# Side-chain requirements of a nanobody directed at a DUF2190 protein

The target was a DUF2190 domain-containing protein from Alphaproteobacteria, or possibly one domain of it, with the sequence: MMQLYYDVLSFPVTAAGLFDDGALVSFAGVQVLADDAPVAGIAMHPATEVGMSVTTMGLGLATLTASGVVSAGNRVVSAVSGGVKAAGADPANVLGFALTSAADGAGVRVLFMPR

The starting binder was a nanobody (VHH) of 119 residues: QVKLEESGGGLVQAGRSLRLSCAASEHTDSISRMGWFRQAPGKERESVAVIYRISDYISYADSVKGRFTISRDNAKKTLYLQMNSLKPEDTAVYYCAAQTGGRGYYDSWGQGTQVTVSS

Folding the sequences together gives this model.
């Protein structure tokens, strides 16, 4: 049985902004809402107030929202809309690899291993 | 899953406006974000606009920025898309979608409403 999340490594991040569970979180503790930006991990629960400790998955298996079409085998990067998108030719901040294909808005299974 | 029902589509002349509505069957506290998507014949589905519940962050596709406005009325459990200055290339089926808590993606989708923009 494949779990929705299989975390290899999770760590606390202090929230500097508000966001829902499943958000891509920066090292500064805010949701990542930019294309091809650095990501510390995935929020495992919401940040409902600034200063709270948020369990953040930094390595593992996750299902994330596809922004645009994502094909199995694609490298993925962060998207301005808040999910992941297929990387372009020269990505700066690869978050991992898609294990499934997904249409825009659908769930895509990601081997999550940001650099 | 949340049951979603779109309305407000139709045939409209280019340059005119339409407002789409999406009624949610359950209270929006369980919804982390909502969005409008569209799909034209022979094309891939594309996101049009998204709104996050907690942060109130809004994002638009470049092709609709300045013309479309997403909004919501939590009391009415309704999401809106105000579409101004419509163009023939906006012709598509428009879908309302929601991401419920504990999901990493949009898990609830409406049946869609047709928007046709004539020149």
């Amino acid at each position: 049985m494949m779990q929705l999340y299989y975390d290899v490594l999770s760590f606390p991040v202090t929230a500097a902004g508000l966001f829902d569970d499943g958000a891509l979180v920066s090292f500064a503790g805010v949701q990542v809402l930019a294309d091809d930006a650095p990501v510390a991990g995935i929020a495992m629960h919401p940040a409902t107030e600034v200063g709270m400790s948020v369990t953040t998955m930094g390595l593992g298996l996750a299902t994330l929202t596809a922004s645009g079409v994502v094909s199995a085998g694609n490298r993925v990067v962060s998207a301005v809309s808040g999910g992941v998108k297929a990387a372009g030719a020269d990505p700066a901040n690869v978050l991992g690899f898609a294990l499934t294909s997904a249409a825009d808005g659908a769930g895509v299974r990601v081997l999550f291993m940001p650099r | 899953q949340v049951k979603l029902e779109e309305s407000g589509g139709g045939l409209v002349q280019a340059g005119r406006s339409l407002r789409l509505s999406c009624a949610a069957s359950e209270h929006t506290d369980s919804i982390s974000r909502m969005g409008w998507f569209r799909q034209a014949p022979g094309k891939e589905r594309e996101s049009v606009a998204v709104i996050y519940r907690i942060s109130d962050y809004i994002s638009y596709a470049d092709s609709v920025k300045g013309r479309f406005t997403i909004s919501r009325d939590n009391a009415k459990k309704t999401l809106y898309l105000q579409m101004n200055s419509l163009k023939p290339e906006d012709t598509a089926v428009y879908y309302c979608a929601a991401q419920t808590g504990g999901r990493g993606y949009y898990d609830s989708w409406g049946q869609g409403t047709q928007v046709t923009v004539s020149s």

Residues are numbered sequentially along each chain, not by an antibody scheme. All structures were computed, and the effect of each change was judged from the predicted complex rather than measured.

## The site

In the starting model, the nanobody covered a surface of short strands and loops. CDR3 lay along the target's T63 and T65 and the neighbouring G105–G107 segment, where framework residues also met the target's D104 and G105. CDR2 faced the target loops bearing L18, D20, L33, V80 and S81, and its R53 formed a salt bridge with D20. From CDR1, R33 reached the target's T65 and S81.

Each mutant carried a single change and was compared with the template, meaning the best design up to that point.

## Contacts at the T65 strand and the L33 and L18 loops

The first mutant, G104H, placed a side chain on a CDR3 glycine whose backbone was hydrogen-bonded to the target's T65. Predicted binding was essentially unchanged, and the template was retained. The histidine preserved the backbone bonds and rested against the target's Y5 and G22, while the binder's Y52 lost touch with the target's L33. There was evidently room for a side chain, but the added packing brought no net benefit.

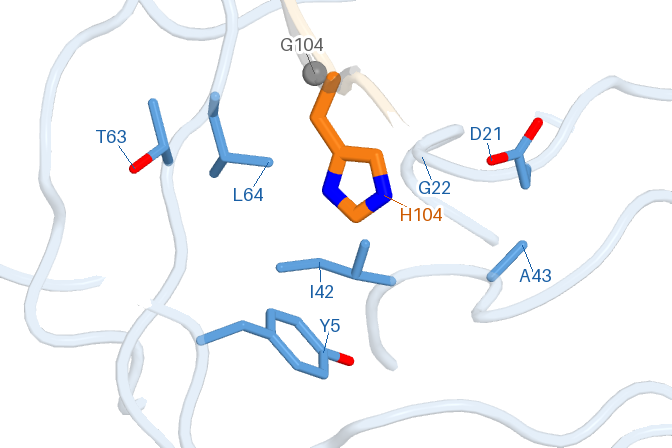
G104H near the target's Y5, G22 and T63, with the old side chain in gray, the new one in orange and target residues in blue. Only one of the repeated predictions is pictured each time, with dashes for its possible hydrogen bonds; a bond that most other predictions lack is treated as absent in the text.

In CDR2, Y52 lay against the target's L33 and hydrogen-bonded to the backbone of S81. With the change Y52R, predicted affinity decreased sharply. The mutant could not be placed on the target with confidence, so its contacts were uninformative. A flexible, charged arginine is probably a poor substitute for a flat ring beside a leucine.

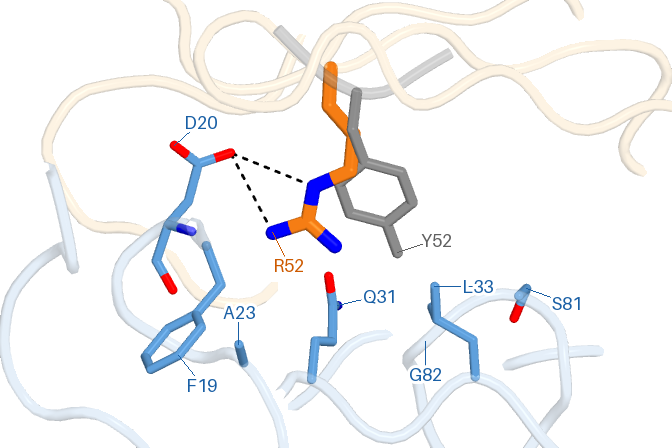
Y52R, shown with the target's Q31, L33 and S81.

I54L moved the branch point of a CDR2 side chain that touched the target's L18 and D20. Predicted binding was improved, and this mutant became the template. The leucine kept those contacts and also reached F19, while the binder's Y52 gained contact with the target's Q31. Branching farther from the backbone may have let the side chain cover this partly hydrophobic loop more fully.

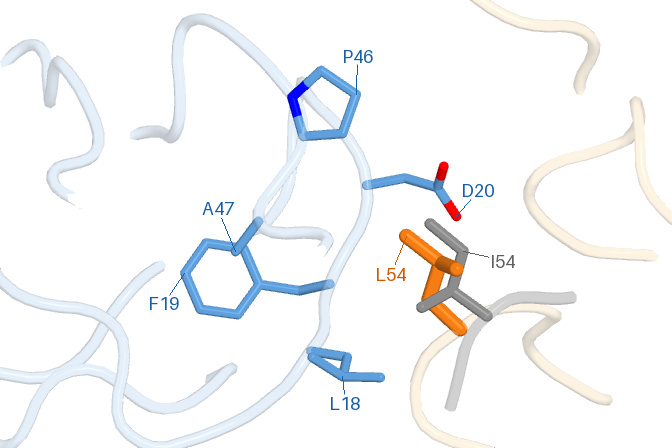
I54L beside the target's L18, F19 and D20.

## The surface around T65 and S81

The binder's R33 lay across the target's T65 in the new template and formed a hydrogen bond with it. Substituting phenylalanine, R33F, greatly reduced predicted binding. No reliable arrangement of the complex emerged. A rigid ring that cannot donate a hydrogen bond was presumably ill suited to a position facing a threonine hydroxyl.

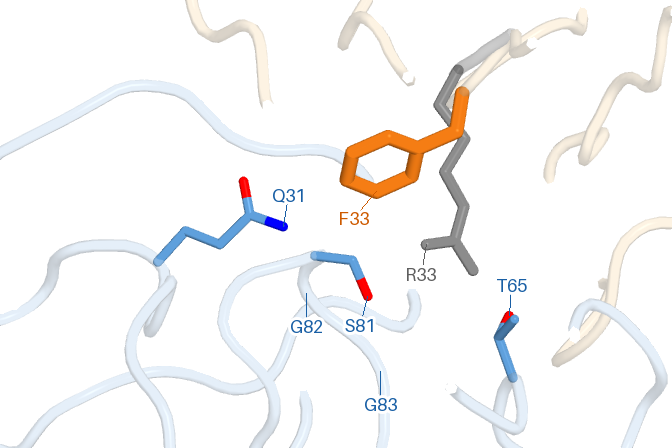
R33F laid onto the earlier design's pose, with the target's Q31, T65 and S81.

Y52F removed only the hydroxyl from the binder's tyrosine, which now contacted the target's Q31, L33 and S81 and still bonded to the S81 backbone. Predicted affinity decreased. The ring remained against Q31 and L33, but the interactions with S81 disappeared, as did the hydrogen bond from the binder's Y57 to the backbone of the target's V80. The hydroxyl therefore appeared to help hold CDR2 against the V80–S81 loop.

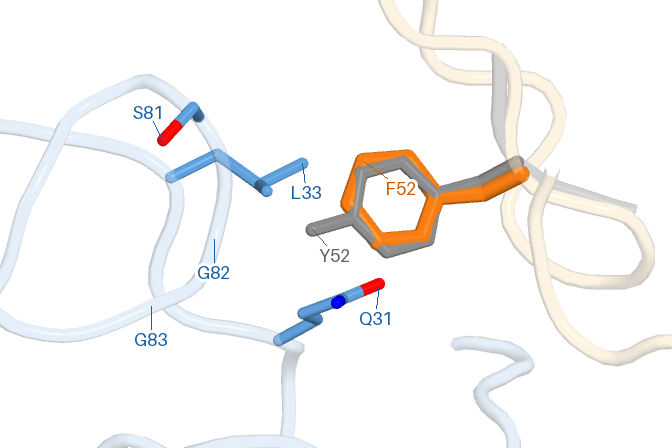
Y52F among the target's Q31, L33 and S81.

R33H exchanged the arginine bonded to the target's T65 for a shorter polar residue. A large decrease in predicted affinity followed. The histidine no longer reached T65 and only grazed the target's D20, and the binder's Y52 came away from L33. A new hydrogen bond from the binder's Q99 to T65 did not compensate. Together with R33F, this suggested that the position needed the reach of arginine, and perhaps its charge, as well as a polar group.

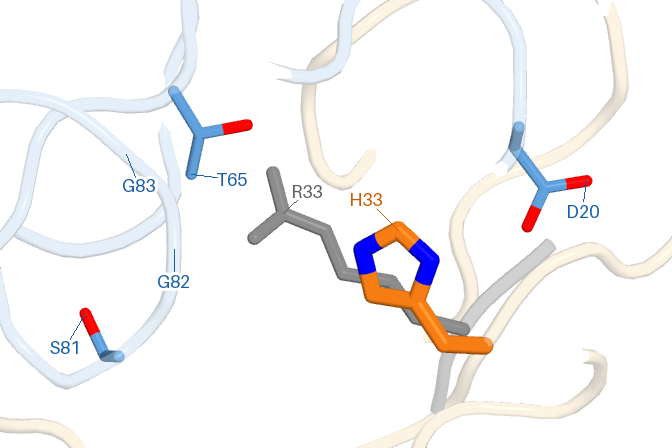
R33H, shown with the target's D20, T65 and S81.

The change Y52S kept a hydroxyl but removed the ring that lay against the target's Q31, L33 and S81. Predicted binding was severely reduced, and the modelled position of the nanobody became uncertain. Serine was probably too short either to cover L33 or to deliver its hydroxyl to the S81 backbone.

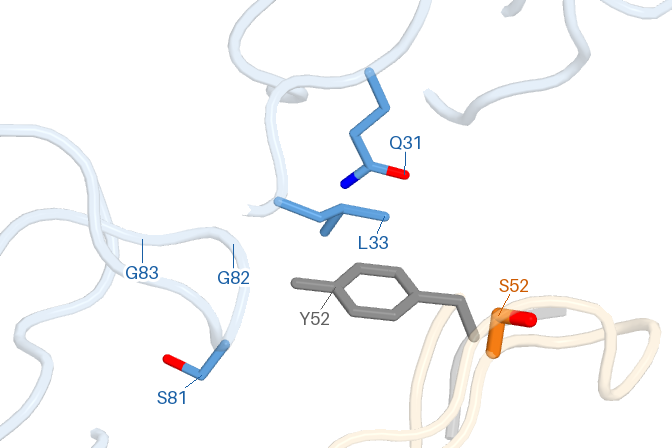
Y52S laid onto the earlier design's pose, near the target's Q31, L33 and S81.

In CDR3, the binder's Y105 spread over the target's T63, T65, A106 and G107, and its backbone bonded to T65. For the mutant Y105T, predicted affinity decreased. Threonine retained the packing except at T63, but backbone hydrogen bonds were lost along the loop: from the binder's G102, G104 and Y106 to the target's D21, T65 and G105, respectively. New contacts from the binder's R103 to Y5 and D21, and a hydrogen bond from its S55 to Q31, did not make up the difference. The broad ring may have seated CDR3 so that its backbone could pair with the target.

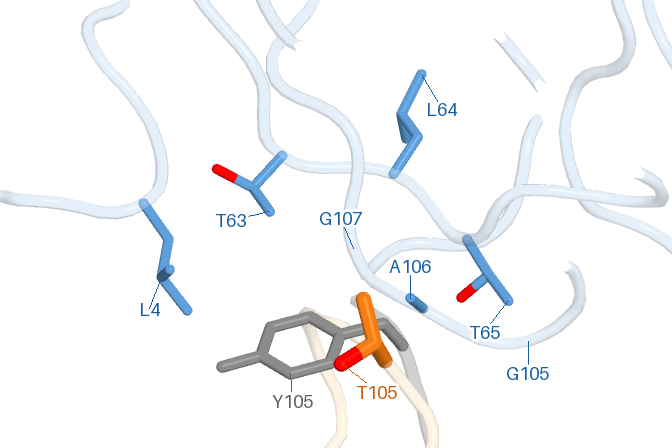
Y105T over the target's T63, T65, A106 and G107.

## CDR2 and the loops facing it

The binder's S59 made only marginal contact with the target's V80 and S81. When it was lengthened and given a negative charge in S59E, predicted binding was strongly reduced. The model offered no dependable placement for the mutant. Crowding was one possible cause, and the cost of confining a carboxylate beside an uncharged loop was another.

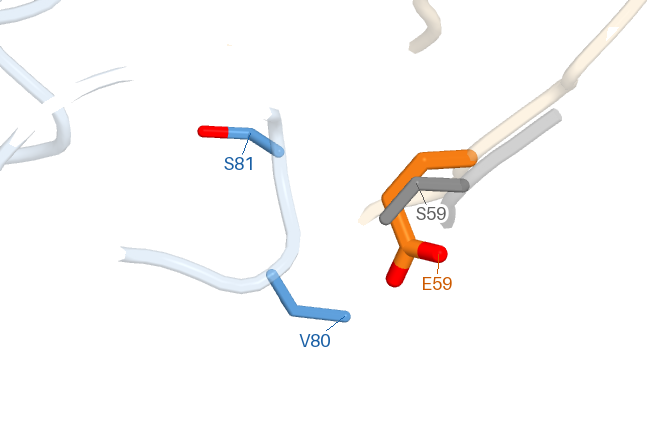
S59E next to the target's V80 and S81.

Y52N put a small amide in place of the ring that contacted the target's Q31 and L33 and bonded to S81. Predicted affinity decreased steeply, again without a trustworthy model of the complex. Of the replacements at this position, phenylalanine had been the least damaging, which implied that the aromatic ring was the main requirement and that the hydroxyl added to it.

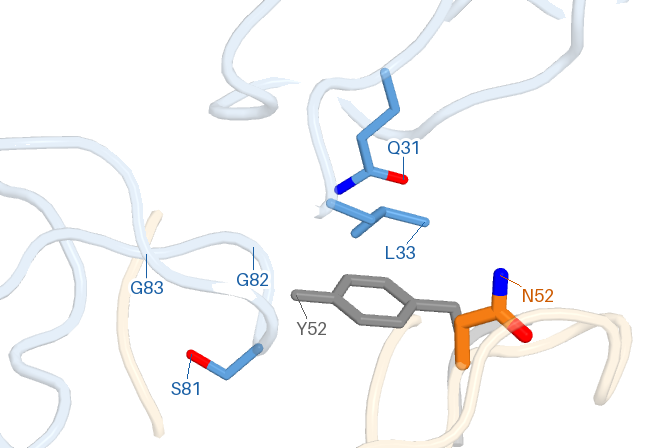
Y52N, shown with the target's Q31, L33 and S81.

S59L introduced a hydrophobic side chain where the serine had skimmed the target's V80 and S81. This mutant showed a large reduction in predicted binding. Although the leucine packed against both residues, the binder's Y52 lost contact with L33 and its Y57 lost the bond to the V80 backbone. Since charged and nonpolar replacements had fared similarly, size was the likelier explanation: a larger residue may have wedged CDR2 away from the target.

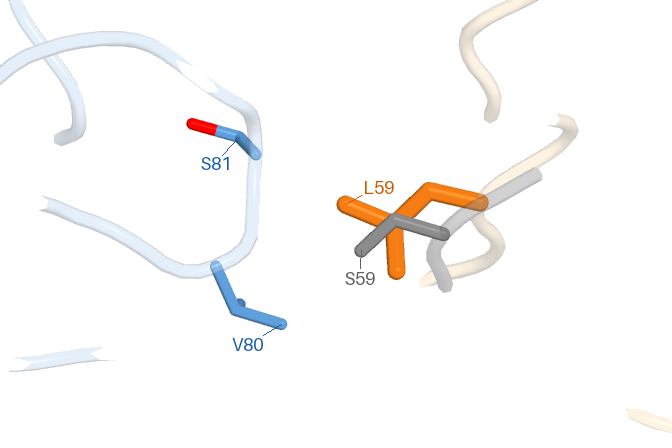
S59L against the target's V80 and S81.

L54V shortened the binder side chain that covered the target's L18, F19 and D20. Predicted affinity decreased relative to the template. Valine reached only L18, and the contact between the binder's Y52 and the target's Q31 was lost. The order of leucine, then isoleucine or valine, was consistent with a preference for longer reach across this loop.

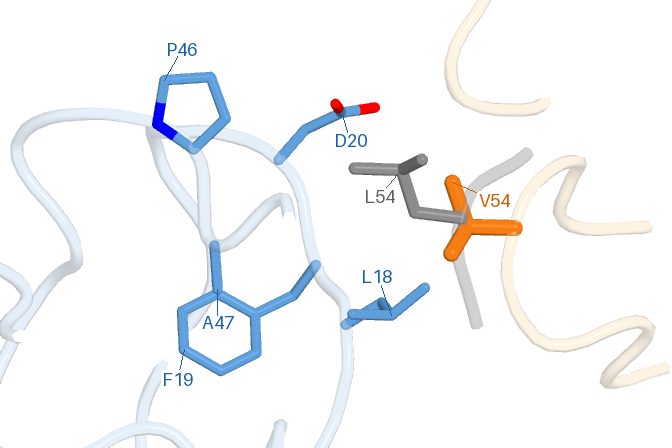
L54V beside the target's L18, F19 and D20.

The same leucine, with its contacts to the target's L18–D20 stretch, was next replaced in L54P. Predicted binding was greatly reduced. The nanobody adopted a different pose, in which the proline met the target's D7 and M44. Proline restricts the backbone and lacks an amide hydrogen, so it may have distorted CDR2 as well as removing the leucine's packing.

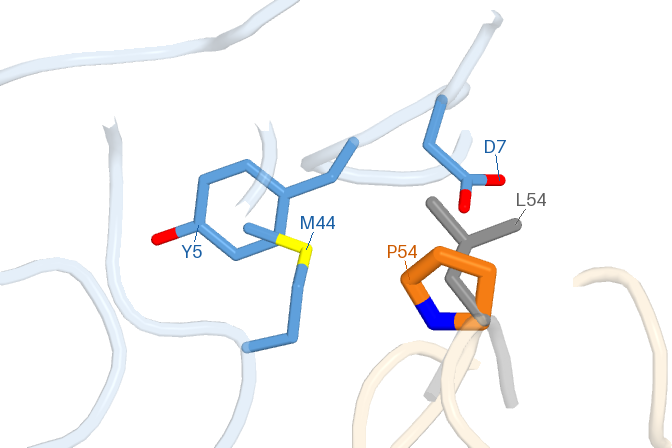
L54P with the old binder laid onto the new pose, near the target's Y5, D7 and M44.

## CDR3 beside Y5 and D21

G104N placed an amide side chain on the binder's glycine, which had engaged the target's T65 through its backbone alone. Predicted affinity increased, and the mutant became the template, now carrying both I54L and G104N. Asparagine preserved the T65 bonds, packed against the target's G22 and L64, and formed hydrogen bonds with Y5 and the backbone of T63. Histidine had occupied this space without forming such bonds, so the gain probably came from a compact amide that matched the nearby polar groups.

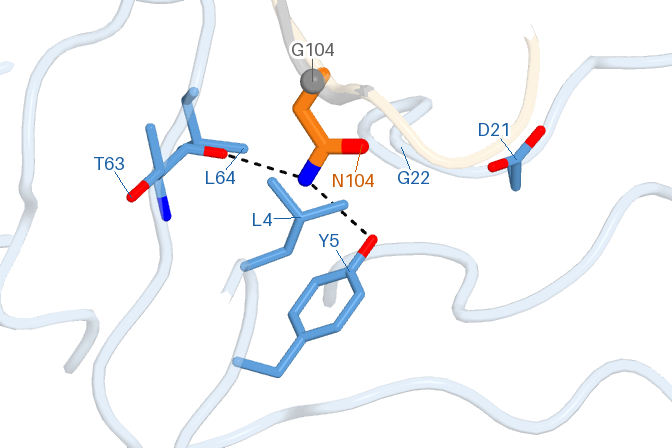
G104N among the target's Y5, G22, T63 and L64.

The binder's G101 had only slight contact with the target's D21. The change G101R improved predicted binding and was carried forward into the template. The arginine merely brushed the target's D20, D21 and P46, with no salt bridge, while the binder's V50 came into contact with S81. These contacts did not clearly explain the gain. General attraction to the aspartates, or a less flexible CDR3, may have contributed.

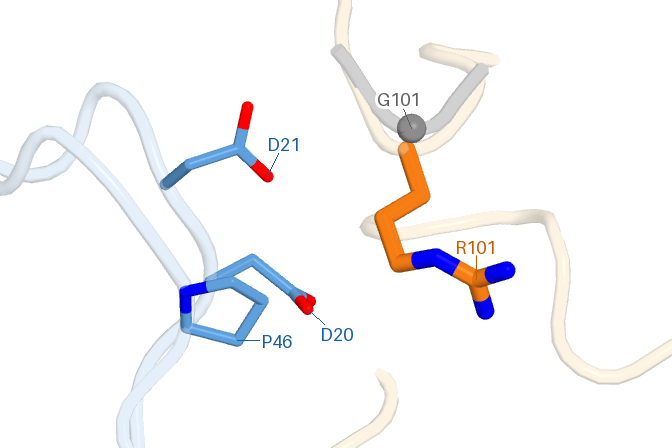
G101R near the target's D20, D21 and P46.

G102R added an arginine at the adjacent binder position, whose backbone was hydrogen-bonded to the target's D21. Predicted binding was about the same as that of the template, which was kept. The backbone bond persisted and the side chain found no partner, suggesting that this position contributed through its main chain.

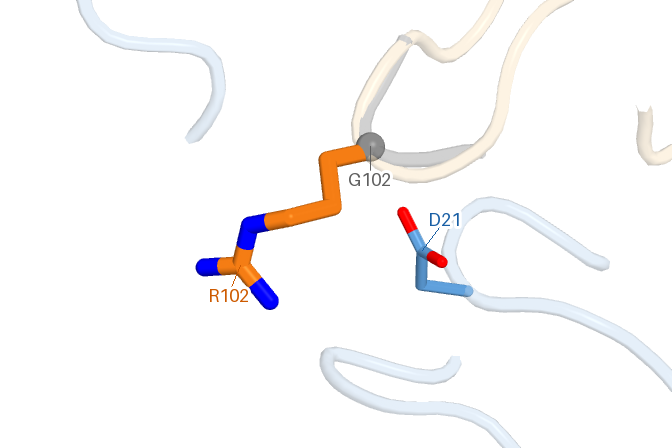
G102R beside the target's D21.

R103M removed the charge from a binder residue that only lightly touched the target's L4 and D21. Predicted affinity was essentially unchanged, and the change was not adopted. Methionine made the same faint contacts, as would be expected of a side chain at the margin of the interface.

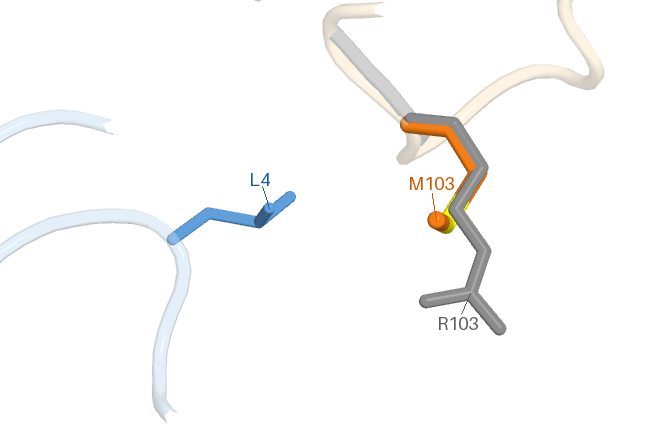
R103M near the target's L4.

## The resulting interface

The best design combined I54L, G101R and G104N. Its interface was modelled with confidence, and its predicted binding was greatly improved over that of the starting nanobody. Its sequence was: QVKLEESGGGLVQAGRSLRLSCAASEHTDSISRMGWFRQAPGKERESVAVIYRLSDYISYADSVKGRFTISRDNAKKTLYLQMNSLKPEDTAVYYCAAQTRGRNYYDSWGQGTQVTVSS

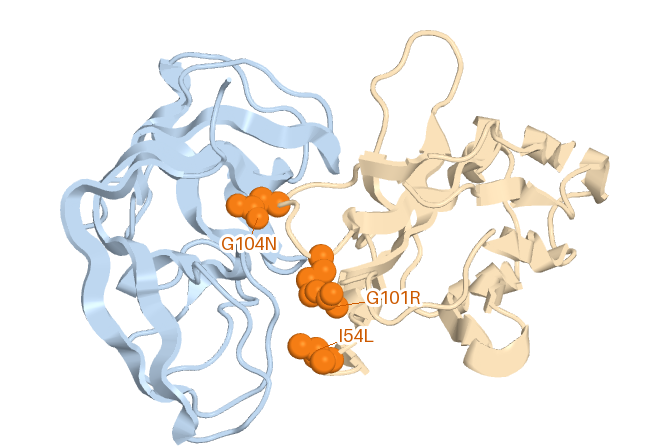
The whole final complex, with the target in pale blue, the binder in pale orange and the side chains that differ from the start as orange spheres.

The predictions favored a binder that paired its CDR3 backbone with the target's T65 and G105, supported by the broad ring of Y105 and by the long R33 side chain reaching T65. Asparagine suited binder position 104, where it could bond to the target's Y5 and T63 backbone. In CDR2, they favored tyrosine at 52, with its ring on the target's L33 and its hydroxyl at S81, leucine at 54 across the target's L18–D20 loop, and the small serine at 59. Arginine was preferred to glycine at binder position 101, for uncertain reasons, whereas 102 and 103 were indifferent to the changes tried. The R53–D20 salt bridge and the framework contacts were present in both the starting and final models but were not tested.

The changes to avoid in the binder, by the same predictions, were loss of the ring or hydroxyl at 52, short or aromatic replacements at 33, valine or proline at 54, added bulk at 59, and a small residue such as threonine at 105.